A nanobody against a phage repressor-like domain from Veronia pacifica

The starting design is a 125-residue nanobody that lies against the strands of its target, the bacteriophage CI repressor C-terminal domain-containing protein of Veronia pacifica. All structures and effects on binding described here are computed, and none has been measured.

Target sequence: MDFYGLTESNALIVEQSDNRYFIDQSETKPTSGKYRIDIEGSLSVNQIQRLPGKLVIDFNGERLELAESDIKVLGRVAMTMSKD

Starting nanobody: QVQLVESGGGSVQAGGSLRLSCVASGDTDSIDLLGWFRQAPGKEREGVAALDTRDGSTYYADSVKGRFTVSLDNAKNTVYLQMNSLKPEDTALYYCAAFILISSTGNEGLYYTYWGQGTQVTVSA

In silico complex, binder last:
């Protein structure tokens, strides 16, 4: 714990392409945004859009429509910074 | 343990410039990433700029690219944020943060995170 009253904490940072994604692992119910996800053991950070009854994911440049049960959402990208 | 003290905040008109400083003390040789984050009233904290201390790589939010520059003076354990072409949308409390790697697997890492108390930047139209 630092002396300014701020709590020492842990951050999960994912490097993908030229981006650093800071992951909030407590947010696992996807709405719209970037998320760390697991599709059949394949971990990645992808844009998700929620539609009635399904999720739309931009995966490797391809639009995939999946049931929510077809993926594990491991956390929301809270902050993004990209390499200059 | 890492302690971070920010300075250099203030009020400036749009189009102006400010330079923020953050002095790190304590276990500074272990710091792997140093960065700047900001939070405006009613908004979530967001990343602004960061510097990887081992290879010198710099990272920026898209909203500040070309206007802000992060840099490090190792001799003074001080990270800077040069902010040019400031806009009212840059108004926020700016925090310095330091990250020390705990463990890594593949393309992800878990870090201890240390935060300063912040310095206010206000940009008037």
């Amino acid at each position: 714990m630092d002396f300014y009253g701020l709590t020492e904490s842990n951050a999960l940072i994912v490097e993908q392409s030229d981006n650093r994604y800071f992951i909030d692992q407590s947010e696992t119910k996807p709405t719209s945004g970037k998320y760390r996800i697991d599709i059949e053991g394949s971990l990645s950070v992808n844009q998700i859009q929620r539609l009635p009854g399904k999720l739309v994911i931009d995966f490797n440049g391809e639009r995939l429509e999946l049931a929510e049960s077809d993926i594990k959402v491991l956390g929301r990208v809270a902050m993004t910074m990209s390499k200059d | 343990q890492v302690q971070l003290v920010e300075s250099g905040g203030g009020s400036v008109q749009a189009g102006g410039s400010l330079r923020l400083s953050c002095v790190a003390s304590g276990d500074t040789d272990s710091i792997d990433l140093l960065g700047w984050f900001r939070q405006a009233p009613g908004k979530e904290r967001e990343g602004v700029a960061a510097l990887d201390t081992r290879d010198g790589s710099t990272y920026y939010a898209d909203s500040v690219k070309g206007r802000f520059t992060v840099s490090l003076d190792n001799a003074k354990n001080t990270v800077y944020l040069q902010m040019n072409s400031l806009k009212p949308e840059d108004t926020a409390l700016y925090y310095c943060a330091a990250f020390i790697l705990i463990s890594s697997t593949g393309n992800e890492g878990l870090y201890y995170t240390y935060w300063g108390q912040g310095t206010q930047v206000t940009v008037s139209a």

Residues are numbered sequentially along each chain, without an antibody numbering scheme. The binder's CDR3 runs alongside a target strand, with N107, G109, Y111 and T113 making backbone hydrogen bonds to target E15, I13, A11 and S9, respectively. Binder F37, A50 and F99 cover a hydrophobic patch that includes target I13, F22 and M81, while CDR2 and the adjoining framework meet the target's C-terminal end. Each variant is built on the best design so far, called the template.

The first variant is L110Y + T113V + Y114R. In the starting CDR3, L110 grazes target N10, A11 and L12, T113 pairs with S9, and Y114 brushes E8. Predicted affinity rises, and the variant becomes the template. Y110 now packs against target N10, A11 and L12, V113 adds packing on S9 and N10, and R114 stays peripheral. Binder E44 and R45 also gain hydrogen bonds to the target's N-terminal backbone. Fuller coverage of the strand probably helps, though no single change can be credited.

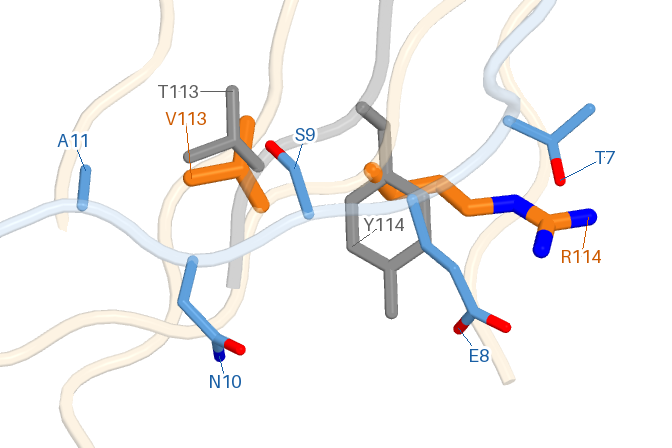
T113V and Y114R beside target T7 to A11, with old side chains in gray, new ones in orange and target residues in blue. The close-ups each come from a single predicted structure, whose polar contacts are dashed; the text goes by what most predictions agree on, which may be fewer bonds.

D52W + T58H + Y59Q alters CDR2, where D52 forms a salt bridge with target R20, T58 pairs with the backbone of D84, and Y59 rests on R20 and M81 to K83. The variant ranks worse. The pose shifts, with W52 against target I13, R20 and M81, H58 hardly engaged, and Q59 bonded to the backbone of T80 to S82. These contacts apparently fail to repay the loss of the salt bridge and of the backbone pairing at binder positions 58 and 60.

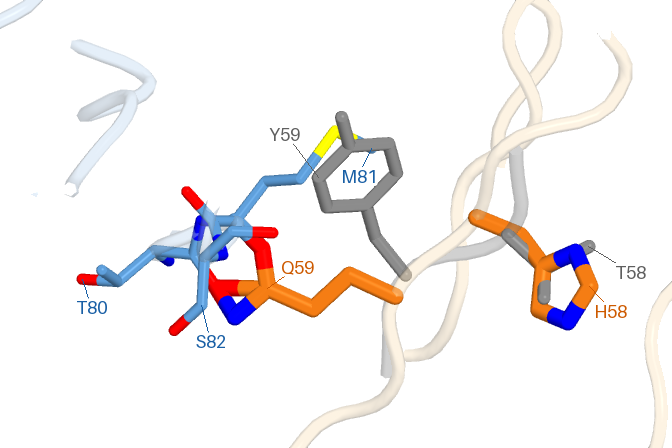
Y59Q and T58H near target T80, M81 and S82, with the old binder laid onto the new pose.

Y59S + G109H + Y111R replaces the same CDR2 tyrosine and two strand-pairing residues: G109, bonded to target I13, and Y111, which bonds to N10 and A11 and leans on I13. Predicted binding is greatly reduced. No reliable pose emerges, so the removal of two aromatic rings from the interface is only a possible explanation.

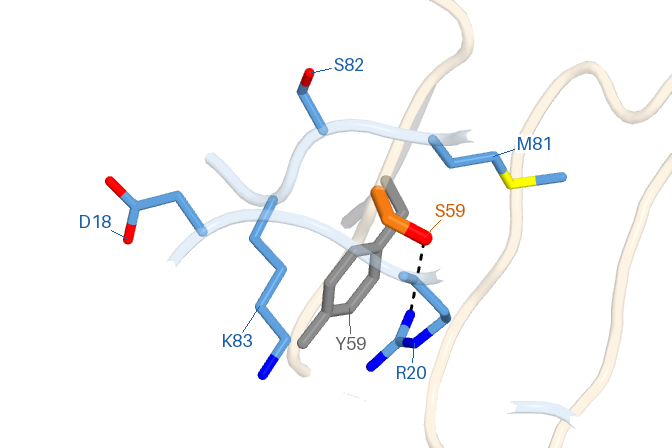
Y59S with target D18, R20 and M81 to K83.

In S57L + G109A + Y110F, the changes fall on a serine that skims target K83, the glycine paired with I13, and the tyrosine covering N10 to L12. The modelled interaction gets weaker. L57 finds no lasting partner, A109 only preserves the backbone bond, and F110 packs on target L12 alone. Hydrogen bonds from binder E44, R45 and T58 also disappear, so the cost may be spread over several sites.

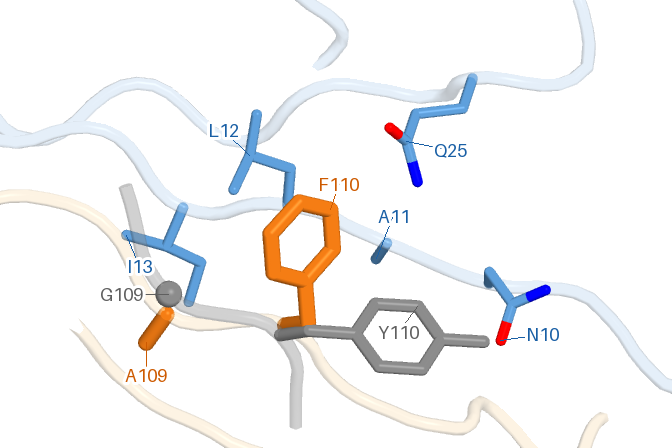
Y110F and G109A with target N10 to I13 and Q25.

S57P + N107Y + Y110M revisits two of those positions and adds N107, which hydrogen-bonds to the backbone of target E15. Predicted affinity falls. P57 packs on target K83 and Y107 keeps the main-chain pairing with E15, but the asparagine's additional bond is gone and M110 reaches only L12. Together with lost contacts at the target's N-terminus, this seems to outweigh new bonds from binder D62 and K65 to its C-terminal end.

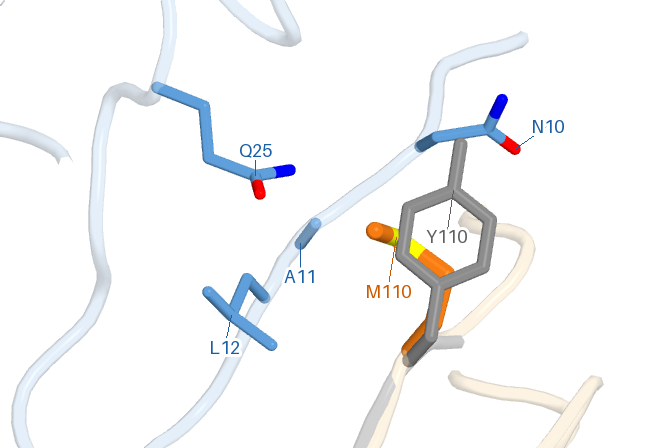
Y110M with target N10, A11, L12 and Q25.

V113T restores the original threonine where valine pairs with target S9 and packs on S9 and N10. The change is predicted to be neutral, and the template keeps valine. T113 retains the backbone bond but loses the packing, which suggests that this packing matters little and that the first variant's gain owes more to position 110 or 114.

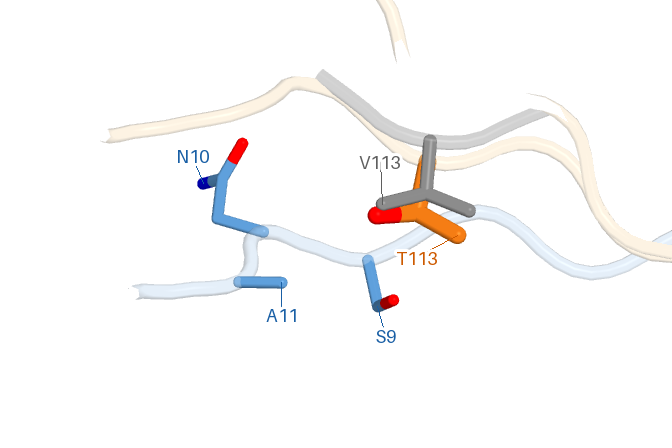
V113T with target S9, N10 and A11.

Y59H + Y111N + R114T exchanges the tyrosines lying on target M81 and I13, along with an arginine at the fringe of T7 and E8. This variant ranks far worse. H59 touches target M81 and bonds to the S82 backbone but no longer covers R20 or K83. N111 still contacts A11 and I13, and T114 remains marginal. The smaller, more polar side chains at 59 and 111 plausibly bury less hydrophobic surface.

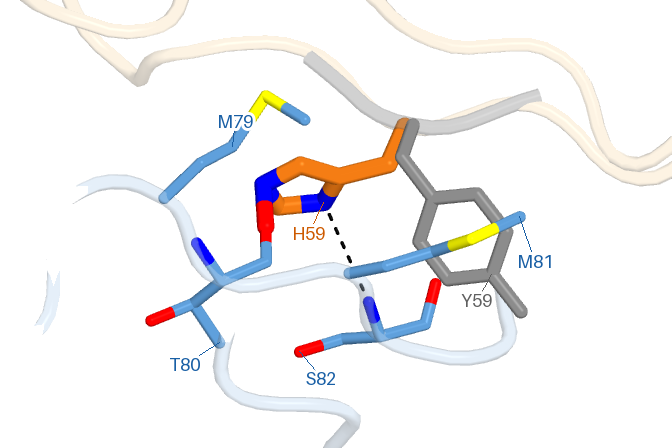
Y59H near target M79 to S82, with the old binder laid onto the new pose.

Y59F + G109V + Y110F removes the hydroxyls from the rings lying on target M81 and L12, and puts a branched side chain on the glycine paired with I13. Predicted binding is improved, and all three changes enter the template. Both phenylalanines keep the tyrosines' packing, and V109 adds contact with target E15. Binder Y111 gains a hydrogen bond to E15, and binder K65 gains bonds to target S82 and K83. Since Y110F also appears in a variant that ranks worse, the benefit more likely comes from 59, 109 or the combination.

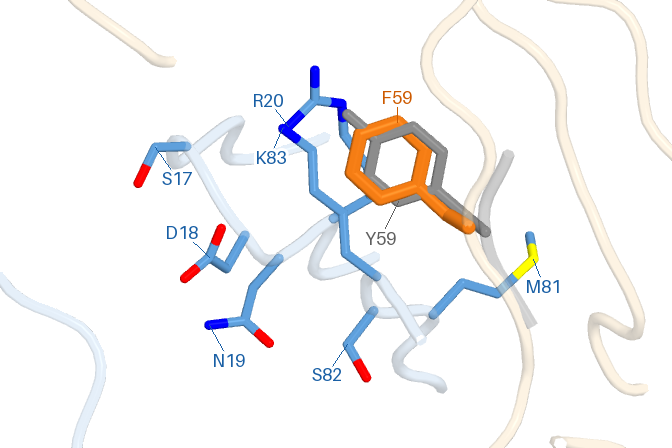
Y59F with target S17 to R20 and M81 to K83.

S57G + F99A + Y111F trims three side chains. S57 is at the edge of target K83, F99 sits on A11, I13 and F22, and Y111 lies on I13 while bonding to A11 and E15. Predicted affinity falls sharply. Neither G57 nor A99 holds a steady contact, and F111 keeps its packing and backbone pairing but loses the E15 bond. Uncovering the hydrophobic patch is a likely cause, although the missing hydroxyl may contribute.

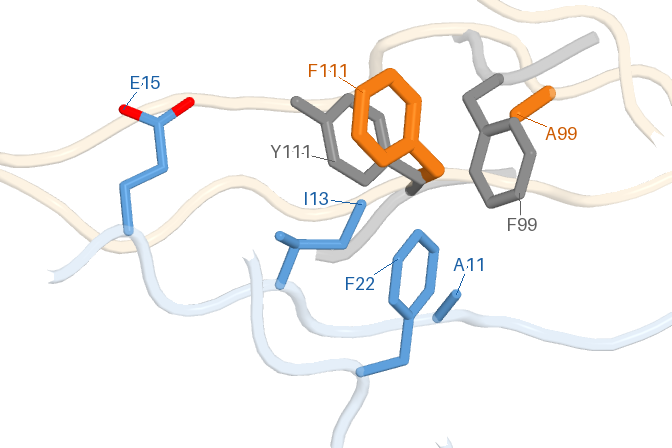
Y111F and F99A with target A11, I13, E15 and F22.

F59Y returns a single hydroxyl to the ring that rests on target R20 and M81 to K83. It is predicted to be strongly deleterious. Y59 keeps that packing and even hydrogen-bonds to R20, and binder T58 regains its bond to target D84, but binder K65 loses contacts with K83 and D84. The contacts do not readily explain so large an effect. The hydroxyl may be costly to strip of water here, or may disturb the fit of the target's C-terminal end.

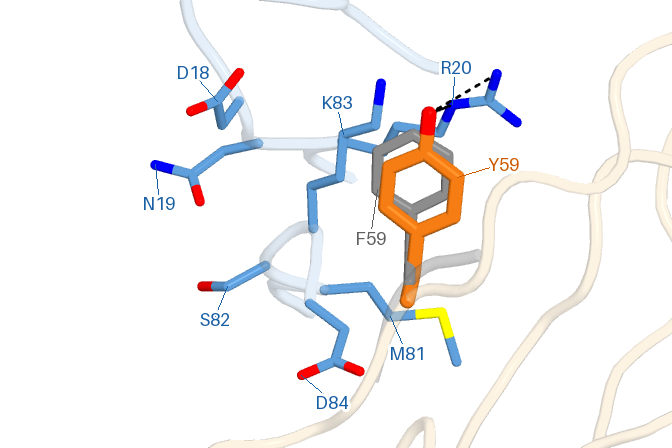
F59Y with target D18 to R20 and M81 to D84.

N107R + E108Y + Y111V acts on CDR3, where N107 bonds to target E15 and R36, E108 forms a salt bridge with R36, and Y111 contacts A11, I13 and E15. The modelled interaction gets much weaker, and the binder cannot be placed with confidence. Removing an acid and adding a positive charge near target R36 could be unfavorable, as could losing the ring at 111.

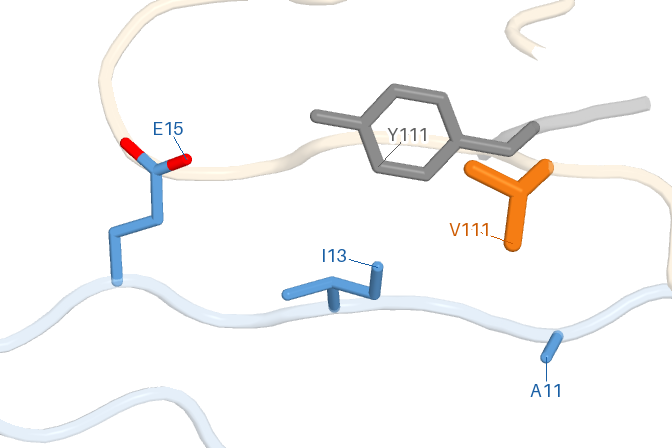
Y111V with target A11, I13 and E15.

E108D shortens by one methylene the acid that packs against target R36 and pairs with its charge. The variant ranks better and becomes the template. D108 keeps the salt bridge without the packing, and binder N107 now packs on target E15. A shorter, less flexible side chain may hold the same charge pair at a lower conformational cost.

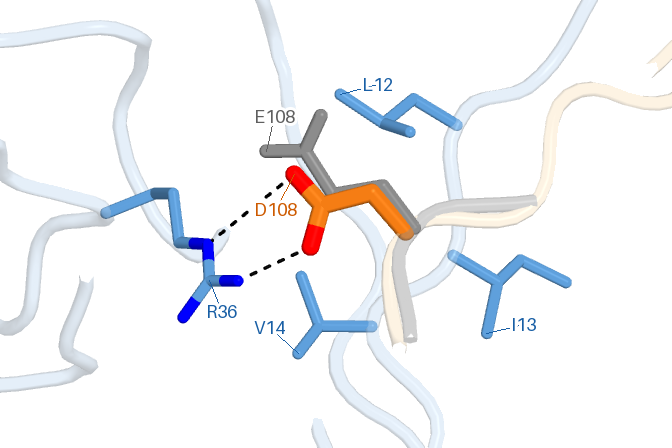
E108D with target L12, I13, V14 and R36.

Y111R, now made alone, replaces the tyrosine that pairs with target A11, covers I13 and bonds to E15. Predicted binding is severely reduced. The binder shifts, R111 ends up on target L12, and both the pairing of binder N107 with E15 and the salt bridge of binder D108 with R36 are lost. The tyrosine appears to help hold CDR3 in register, which a flexible, charged side chain does not.

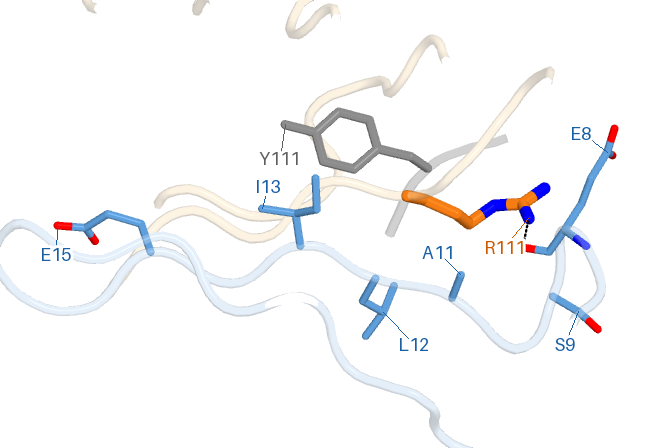
Y111R with target E8, S9, A11 to I13 and E15.

L33Y + S57P + F110L involves all three CDRs. L33 makes only glancing contact with target I13 and E15, as S57 does with K83, while F110 in this template rests on L12. Predicted binding is essentially unchanged, and the template stays. Y33 hydrogen-bonds to target E15 and R20, P57 packs on K83, and L110 still covers L12. Either each change matters little or their effects cancel.

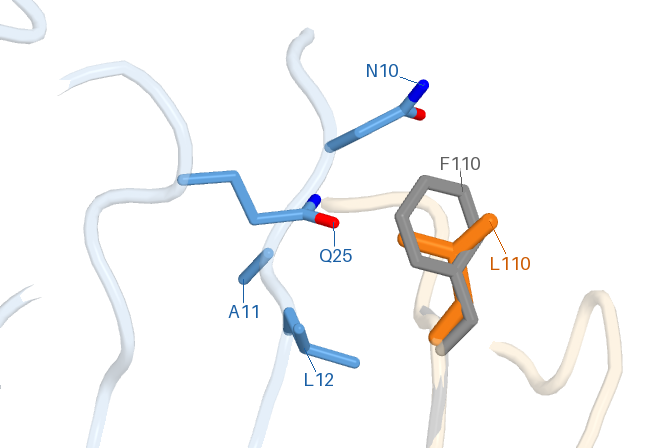
F110L with target N10, A11, L12 and Q25.

S57Y + F59I + V113F changes the serine near target K83, the ring on R20 and M81 to K83, and the valine lying along S9 to A11. The variant ranks far worse and yields no dependable pose. Isoleucine may be a poor substitute for the flat ring, or the new aromatics may crowd their sites, but there are no contacts to decide the matter.

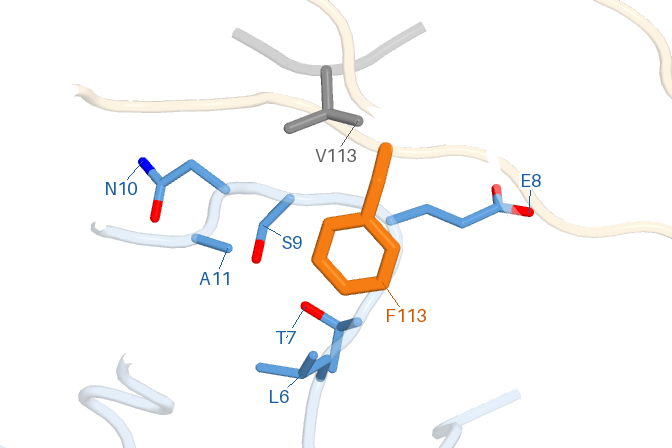
V113F with target L6 to A11.

T58Y enlarges a residue that now only skirts target S82 to D84. Predicted affinity is about the same, and the change is not kept. Y58 is just as loosely engaged, which suggests that this side chain contributes little to the interface. Salt bridges appear from binder E44 and R54 to target R76 and E15, respectively, without evident benefit.

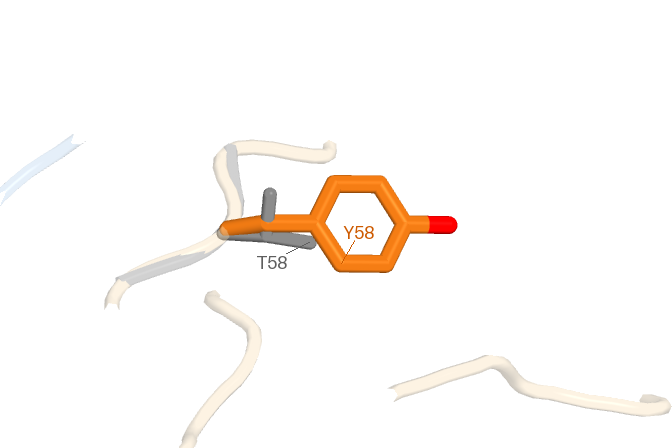
T58Y, with no target residue close enough to be drawn.

The best design overall is the template established by E108D, which differs from the start by Y59F + E108D + G109V + L110F + T113V + Y114R. It ranks far better than the starting design, and its interface is predicted with confidence.

Final nanobody: QVQLVESGGGSVQAGGSLRLSCVASGDTDSIDLLGWFRQAPGKEREGVAALDTRDGSTFYADSVKGRFTVSLDNAKNTVYLQMNSLKPEDTALYYCAAFILISSTGNDVFYYVRWGQGTQVTVSA

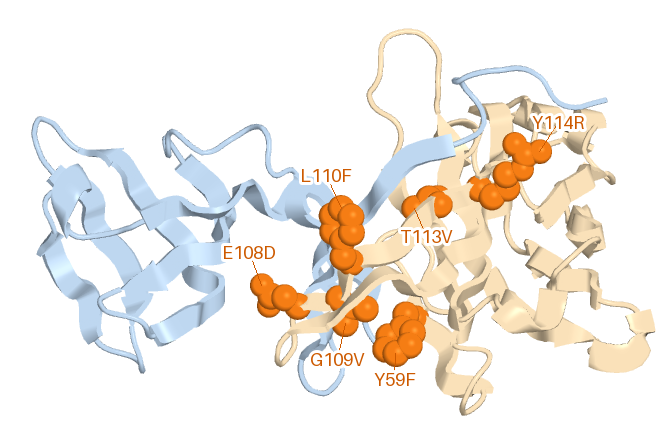
The whole final complex, with the target in pale blue, the binder in pale orange and the side chains that differ from the start as orange spheres.

Against this target, the predictions favor a CDR3 that pairs backbone to backbone with the stretch from T7 to E15, through binder positions 107, 109, 111, 113 and 115. Tyrosine is preferred at 111, where it covers target I13 and bonds to E15. Every variant replacing it ranks far worse, although only arginine is tested alone. Position 108 favors a short acid facing target R36, with aspartate ahead of glutamate. Valine at 109 and a hydrophobic side chain at 110, over target L12, suit the interface, though their effects are not isolated, and 113 accepts valine or threonine.

Beside the strand, the predictions favor aromatic cover of the target's hydrophobic surface. Binder F37 and F99 remain on the patch around target F22, and position 59, over target R20 and M81, strongly prefers phenylalanine to tyrosine, with binder Y60 and K65 holding the target's C-terminal end nearby. The changes tried at 57 and 58 bring no evident gain. The changes to avoid are those that remove the rings at 59, 99 or 111, or that disturb the backbone pairing. An added hydrogen bond or salt bridge is not by itself a reason to expect tighter binding.